# Tuning a nanobody against a PRC-barrel protein

The target is a PRC-barrel domain-containing protein from the Erythrobacter/Porphyrobacter group: MKTLKLALLAGALAVTPAAAMAQEVGATIYGNDGNPVGTVSEIDDQVVVIDTGKHKAAVPVSMLYDADAGKSVNATRDQVDTMMDQRVAEANAKRDAALVVGASVVSAGGRDVGKLTEVDLAADRILLESPQGMLQMRKEHFAVNPQGQLAVLYSRDQIASAATGGGAAKTTGGAS

The starting binder is a nanobody: EVQLVESGGGLVQAGGSLRLSCVASGITISGAVMAWYRQPPGNERDWVATIVSSDTDYADSVKGRFTVSRDNAKNTLYLQMNSLEPEDTATYYCWDYGWQIWGQGTLVTVSS

Predicted starting complex, target first:
């Protein structure tokens, strides 16, 4: 692909960059057992993101190889899903243990945002009291940060905006 | 396998700049809540910066000098560090809140 400078010809040329558009989004990636692992959802020259149906796994393009079934990775779908399921379960257990009434909550940036006043893990209902109002939230909105603090996965400004706008976590992350 | 790999650390003179990279593998960083932390020699791990969607926040000690950003196409989180001071010497780690994983870290040494 070349940058063209005008004044070489009688008219301006727009060179359409026809770099081979990878038509790989939507393509199937196979496992080392020859069965599908998933489909490509994002790709560039260094990373491919494979959607297994359950998870999105990003792998270096250098880890892809050609096999009889097609472009392949050295794992099965079940192995990818199991590994990712285990990490999610570990994170969820740590989060759930921190979700207790009276717990102090920080923003994703570590800024104080409030305290929990109600926790019902079975109903997936958590009530966060902030200076700007009450927010009803779900377990997925929280994590434990590396300092051991319970964090809501929004900035302090996002929490403040949501608290003045309602009483529940705004749909910016709620419906995902 | 799921991992984060930091790079770009090194030795730099005070007043200099570095850009750190954190490449994610096994997970996508698109839409992820991610952060940079640092551990100075002999000290606790300290928060540096966080990115939530397009919102960013910084520790007071680095605000105005450091910038966090991401490139979803490269599945990479960046930390641009300007006006470096000897107190910025640390091992820098990236962190993914959703998966609760660390990278292995990259050492930044700032000489006076």
């Amino acid at each position: 692909m070349k940058t063209l400078k005008l004044a070489l010809l009688a008219g301006a040329l727009a060179v359409t960059p026809a770099a081979a558009m990878a038509q790989e989004v939507g393509a199937t990636i196979y496992g080392n057992d020859g069965n599908p692992v998933g489909t490509v959802s994002e790709i560039d020259d260094q990373v491919v993101v494979i959607d297994t149906g359950k998870h999105k796994a990003a792998v270096p393009v250098s880890m892809l190889y050609d096999a009889d079934a097609g472009k392949s990775v050295n794992a099965t779908r079940d192995q990818v899903d199991t590994m990712m399921d285990q990490r999610v379960a570990e994170a969820n257990a740590k989060r759930d243990a921190a979700l207790v009434v009276g717990a102090s909550v920080v923003s994703a940036g570590g800024r104080d945002v409030g305290k929990l006043t109600e926790v019902d893990l079975a109903a997936d209902r958590i009530l966060l009291e902030s200076p700007q109002g009450m927010l009803q939230m779900r377990k997925e909105h929280f994590a434990v940060n590396p300092q051991g603090q319970l964090a809501v996965l929004y900035s302090r400004d996002q929490i403040a905006s949501a608290a003045t706008g309602g009483g529940a976590a705004k749909t910016t992350g709620g419906a995902s | 396998e799921v991992q984060l790999v930091e790079s770009g650390g090194g030795l730099v003179q005070a007043g200099g700049s570095l850009r750190l990279s954190c490449v994610a593998s096994g997970i996508t960083i698109s839409g992820a809540v991610m952060a940079w932390y640092r551990q100075p020699p002999g000290n606790e791990r300290d928060w540096v910066a966080t990115i939530v969607s397009s919102d960013t926040d910084y520790a007071d000690s680095v605000k105005g000098r450091f910038t966090v950003s991401r490139d979803n196409a490269k599945n990479t989180l960046y930390l641009q560090m300007n006006s470096l001071e000897p107190e910025d010497t640390a091992t820098y780690y990236c962190w993914d809140y959703g998966w609760q994983i660390w990278g292995q870290g990259t050492l930044v040494t700032v000489s006076s």

Numbering is sequential along each chain. The binder's CDR1 lies by the target's Lys56 and Ala58, CDR2 by Ala108, Arg111 and Tyr154, and CDR3 reaches from the helix bearing Arg87 to Leu153. All structures, and all verdicts on binding, come from computation rather than measurement.

## 1. Y97L

The binder's Tyr97, in CDR3, hydrogen-bonds to the backbone of the target's Ala108 and packs against Ala108, Asn145 and Leu153. How does Y97L bind compared with the running best, for now the starting design?

It is predicted to bind far more weakly. No reliable pose emerges, but leucine probably cannot fill the space the ring spans.

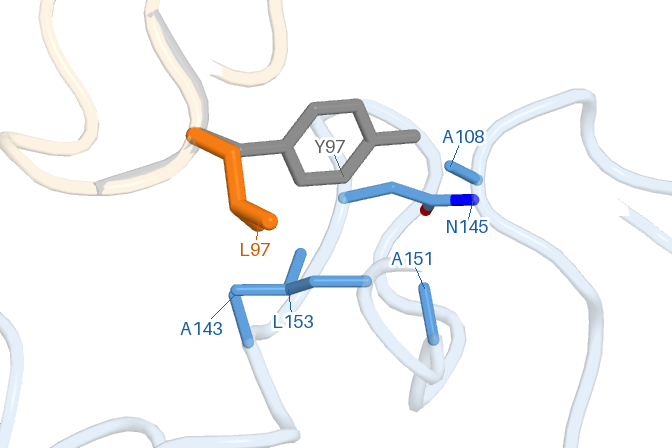
Y97L laid onto the earlier pose, with the old side chain gray, the new one orange, and target residues including Ala108, Asn145 and Leu153 blue. Each close-up shows one of several predicted models, with close polar atoms joined by dashes; the text goes by what most predictions agree on, which may be fewer bonds.

## 2. Y97W/W99L

Tyr97 reaches the target's Ala108, while the binder's Trp99 rests on helix residues Met84, Arg87 and Val88. Is Y97W/W99L beneficial, detrimental or neutral?

Detrimental, the prediction says, and the pose is uncertain. Tryptophan may crowd position 97, or leucine may cover too little of the helix.

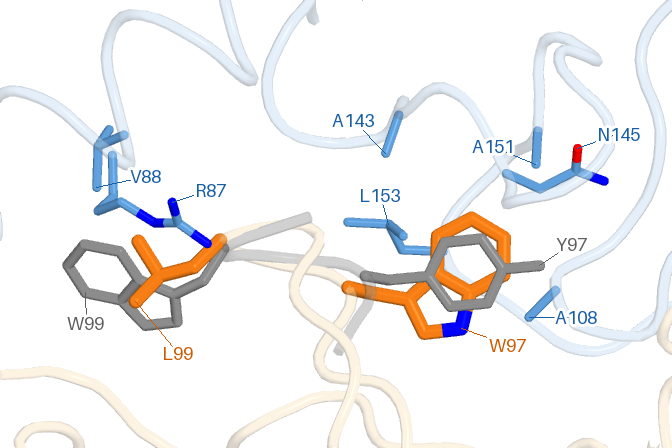
Y97W/W99L near the target's Arg87, Val88, Ala108 and Leu153.

## 3. I27V/D55N

In CDR1, Ile27 only grazes the target's Lys56, Ala58 and Met84. In CDR2, Asp55 hydrogen-bonds to Ser155 and Gln158. Is I27V/D55N a poorer binder?

No, it is predicted to be about equivalent. Val27 stays peripheral, and Asn55 still leans on Gln158 without the hydrogen bonds, suggesting they add little. The mutations are not kept.

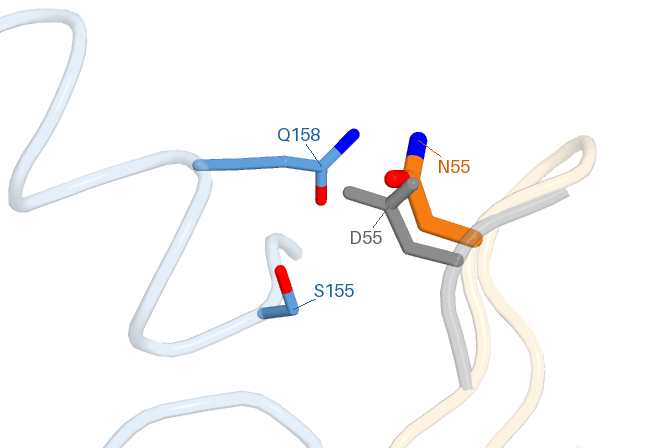
D55N beside the target's Ser155 and Gln158.

## 4. Y97I/G98D

Next to Tyr97 and its contacts with the target's Ala108 and Leu153, Gly98 just brushes Ala91. How does Y97I/G98D compare in affinity?

It falls short in the prediction and yields no dependable pose. Losing the ring is a plausible cause, though the added negative charge could contribute.

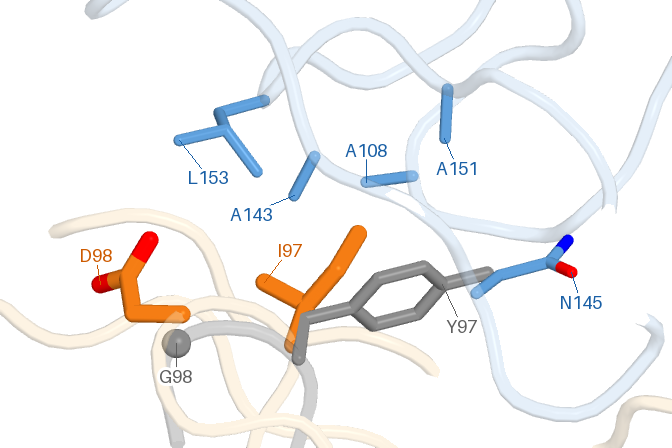
Y97I/G98D near the target's Ala108, Asn145 and Leu153.

## 5. G98R

Gly98 has no side chain and hardly meets the target's Ala91. Would G98R strengthen the grip?

Yes, predicted binding strengthens, and this becomes the running best. Arg98 merely skims the target's His55, Val88 and Ala91, so its contacts do not explain the gain.

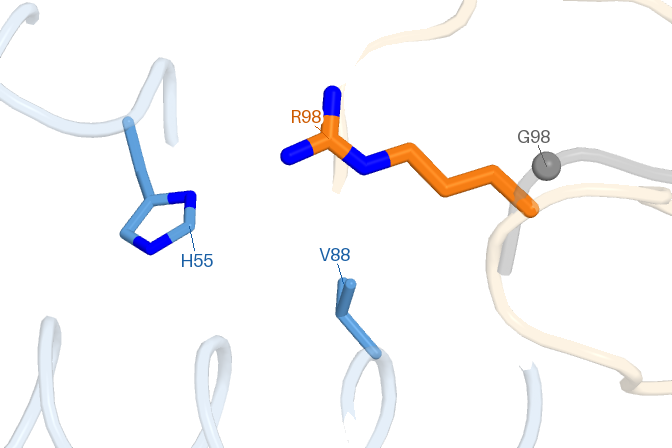
G98R near the target's His55 and Val88.

## 6. D57E/Y97I

In CDR2, Asp57 forms a salt bridge with the target's Arg111, while Tyr97 still bonds to Ala108. How does D57E/Y97I bind compared with the running best?

More weakly, as modelled. Glu57 leaves Arg111 for the target's Ser107, Ser155 and Arg156. Ile97 touches Ala143 and Leu153 but loses Ala108 and Asn145. Either change could be responsible.

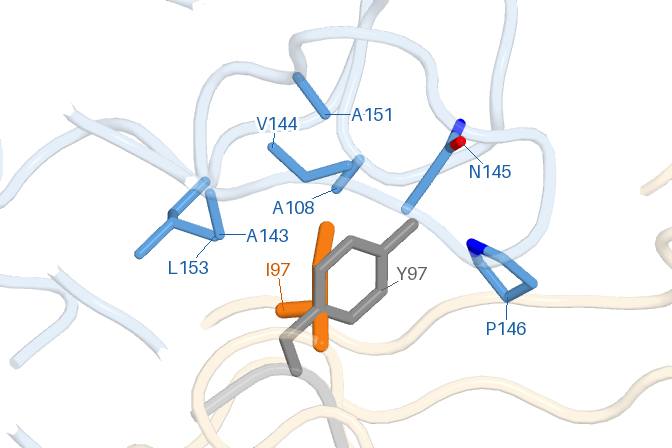
Y97I among the target's Ala108, Ala143, Asn145 and Leu153.

## 7. G26Y

Gly26, in CDR1, makes a backbone-to-backbone hydrogen bond with the target's Ala58. Which label fits G26Y: beneficial, detrimental or neutral?

It is predicted to be beneficial, and joins Arg98 in the running best. Tyr26 keeps the bond and settles against the target's Ala57, Val59, Val80 and Met83. The ring likely buries a hydrophobic patch that glycine leaves bare.

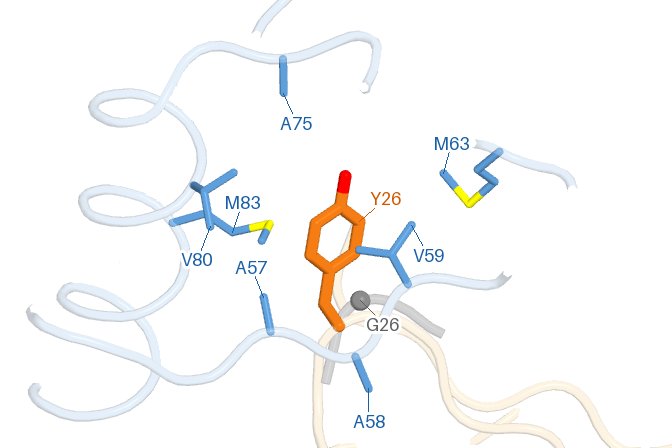
G26Y by the target's Ala57, Val59, Val80 and Met83.

## 8. Y58F

The binder's Tyr58 hydrogen-bonds through its backbone to the target's Arg111. Does Y58F make a poorer binder?

No, the computed result is much the same, and Tyr58 stays. Phenylalanine preserves the backbone bond, so the hydroxyl appears dispensable.

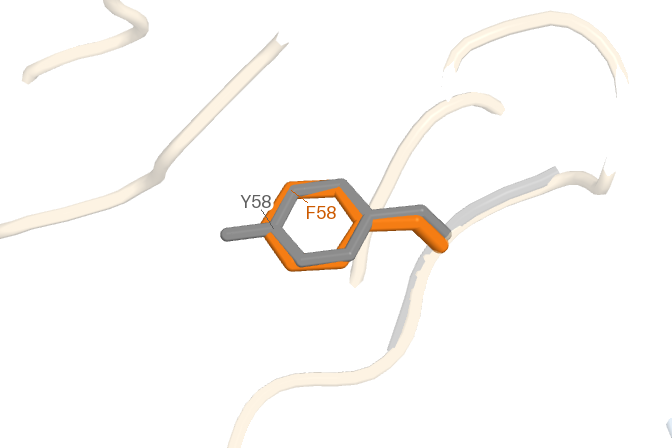
Y58F, with no target residue close enough to draw.

## 9. Y58S

Y58S removes the whole ring from that same residue, whose backbone meets the target's Arg111. How does its affinity compare?

It closely matches the running best in the prediction and is not adopted. Ser58 retains the bond too, which suggests the main chain does the work here.

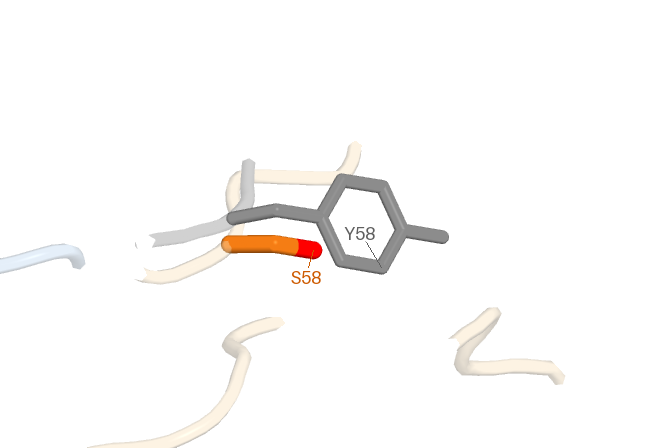
Y58S, with no target residue near enough to show.

## 10. T28V/Q100K

Thr28, in CDR1, touches the target's Val49. Gln100, in CDR3, packs on Ala91 and hydrogen-bonds to Arg87 and the Val144 backbone. Would T28V/Q100K tighten the grip?

No, the predicted grip is much weaker. Val28 keeps Val49 and adds Lys56. Lys100 loses the hydrogen bonds and brings positive charge close to the target's Lys94, making it the likelier cause, although neither mutation is tried alone.

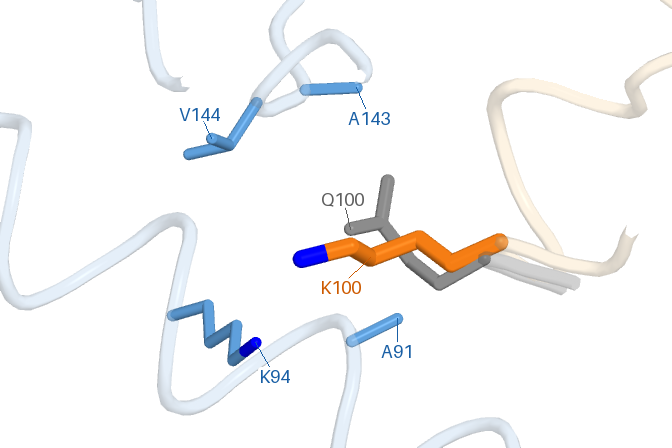
Q100K near the target's Ala91, Lys94 and Val144.

## 11. T50R/D57E

In CDR2, Thr50 sits against the target's Ala108 and bonds to its backbone, while Asp57 pairs with Arg111. How does T50R/D57E bind relative to the running best?

Far more weakly, by prediction. Glu57 keeps the salt bridge this time, and Arg50 bonds to the target's Leu153 backbone, but the binder's Trp47 and Tyr58 lose Arg111. A bulky cation may disturb this corner, though the glutamate could share the blame.

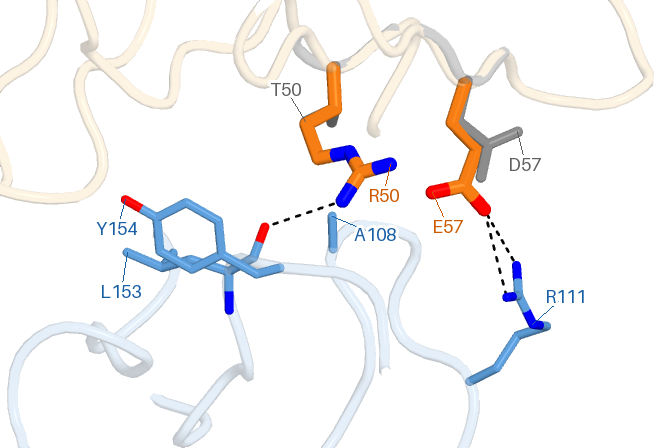
T50R/D57E by the target's Ala108, Arg111 and Leu153, with the old binder laid onto the new pose.

## 12. T28N/D57G

Thr28 contacts the target's Val49, and Asp57 offsets the charge of Arg111. Is T28N/D57G beneficial, neutral or detrimental?

The prediction is strongly detrimental. Neither new residue holds a stable contact, and the binder's Trp47 and Tyr58 again lose Arg111. The missing salt bridge and a more polar residue by Val49 may both matter.

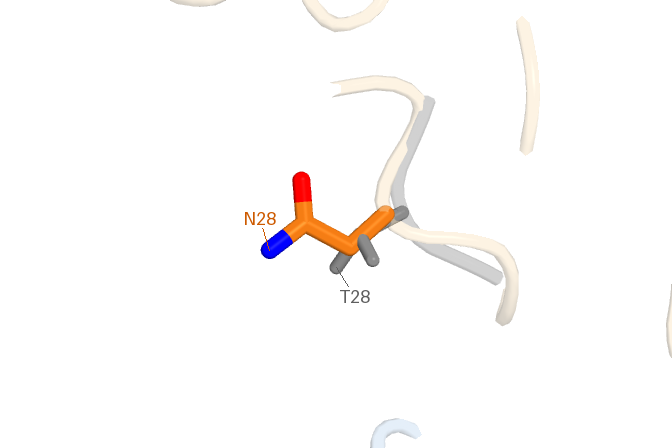
T28N, with the old binder laid onto the new pose and no target residue within drawing range.

## 13. R98V

Arg98 makes only glancing contact with the target's Ala91. Is R98V a poorer binder?

No, it is expected to bind about equally, so Arg98 remains. Val98 touches the target's Ala175. Since such different residues perform alike, the earlier gain may come from replacing flexible glycine rather than adding charge.

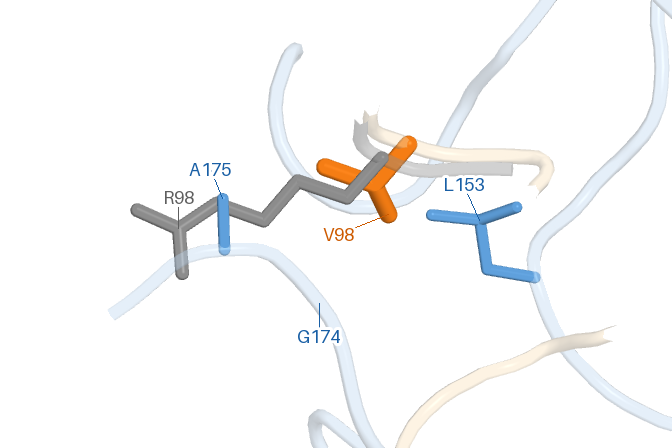
R98V near the target's Leu153, Gly174 and Ala175.

## 14. T28W/V52F

Thr28 rests on the target's Val49, and Val52, in CDR2, on Tyr154. How does T28W/V52F compare with the running best?

It outperforms it by a wide predicted margin, and both mutations are carried forward. Trp28 spreads over the target's Glu42, Val49 and Ala58, while Phe52 covers Ala108, Leu153, Tyr154 and Ser155. The rings probably bury more surface, but this step cannot divide the credit.

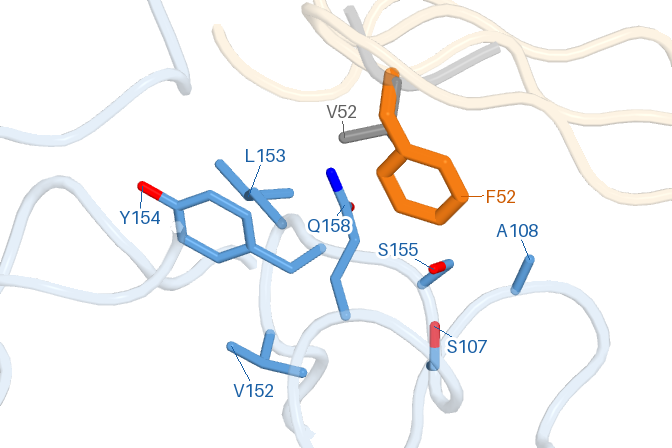
V52F among the target's Ala108, Leu153, Tyr154 and Ser155.

## 15. F52I

Phe52 lies across the target's Ala108 and Leu153 through Ser155. Would F52I strengthen the grip?

No, predicted binding weakens, so Phe52 stays. Ile52 loses Leu153, and the binder's Ser54 loses its hydrogen bond to Gln158. Thr50 and Tyr97 regain bonds to the target's Ala108 backbone, yet the ring's broader packing seems to be worth more.

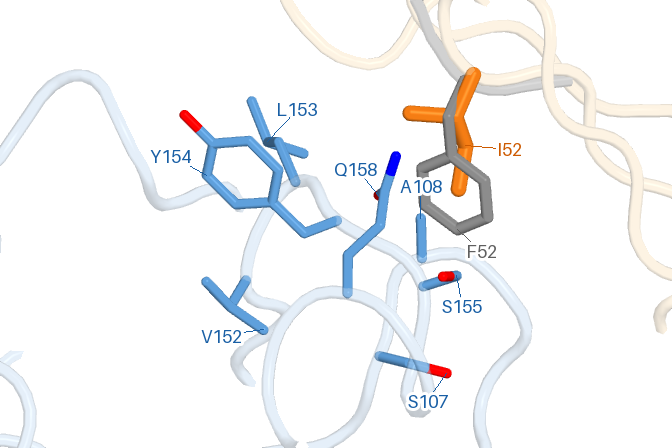
F52I by the target's Ala108, Leu153, Tyr154 and Gln158.

## What this target wants

The best design, from step 14, carries G26Y/T28W/V52F/G98R and is predicted to bind far better than the start, with a confidently modelled interface: EVQLVESGGGLVQAGGSLRLSCVASYIWISGAVMAWYRQPPGNERDWVATIFSSDTDYADSVKGRFTVSRDNAKNTLYLQMNSLEPEDTATYYCWDYRWQIWGQGTLVTVSS

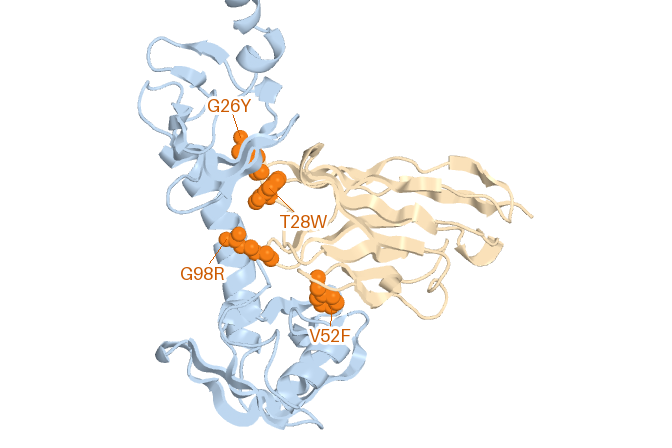
The final complex, with the target pale blue, the binder pale orange and the changed side chains as orange spheres.

The predictions favor aromatic side chains on the target's largely nonpolar patches: binder Tyr26 against Val59 and Met83, and Phe52 against Ala108, Leu153 and Tyr154. Trp28 over Val49 fits this pattern, though it is never tested alone. They also favor keeping Tyr97 by Asn145 and Leu153, as every variant replacing it loses ground.

On evidence from paired mutations only, they favor retaining binder Trp99 on the helix, a small Thr50 by Ala108, Asp57 opposite Arg111, and a neutral Gln100 bonded to Val144. Position 98 does as well with valine as with arginine, which beats glycine, while positions 27, 55 and 58 tolerate the substitutions tried.

The modelled results argue against trading the rings at 52 and 97 for aliphatic side chains. More tentatively, they argue against loosening the contacts around the target's Arg111 or placing positive charge beside its Lys94.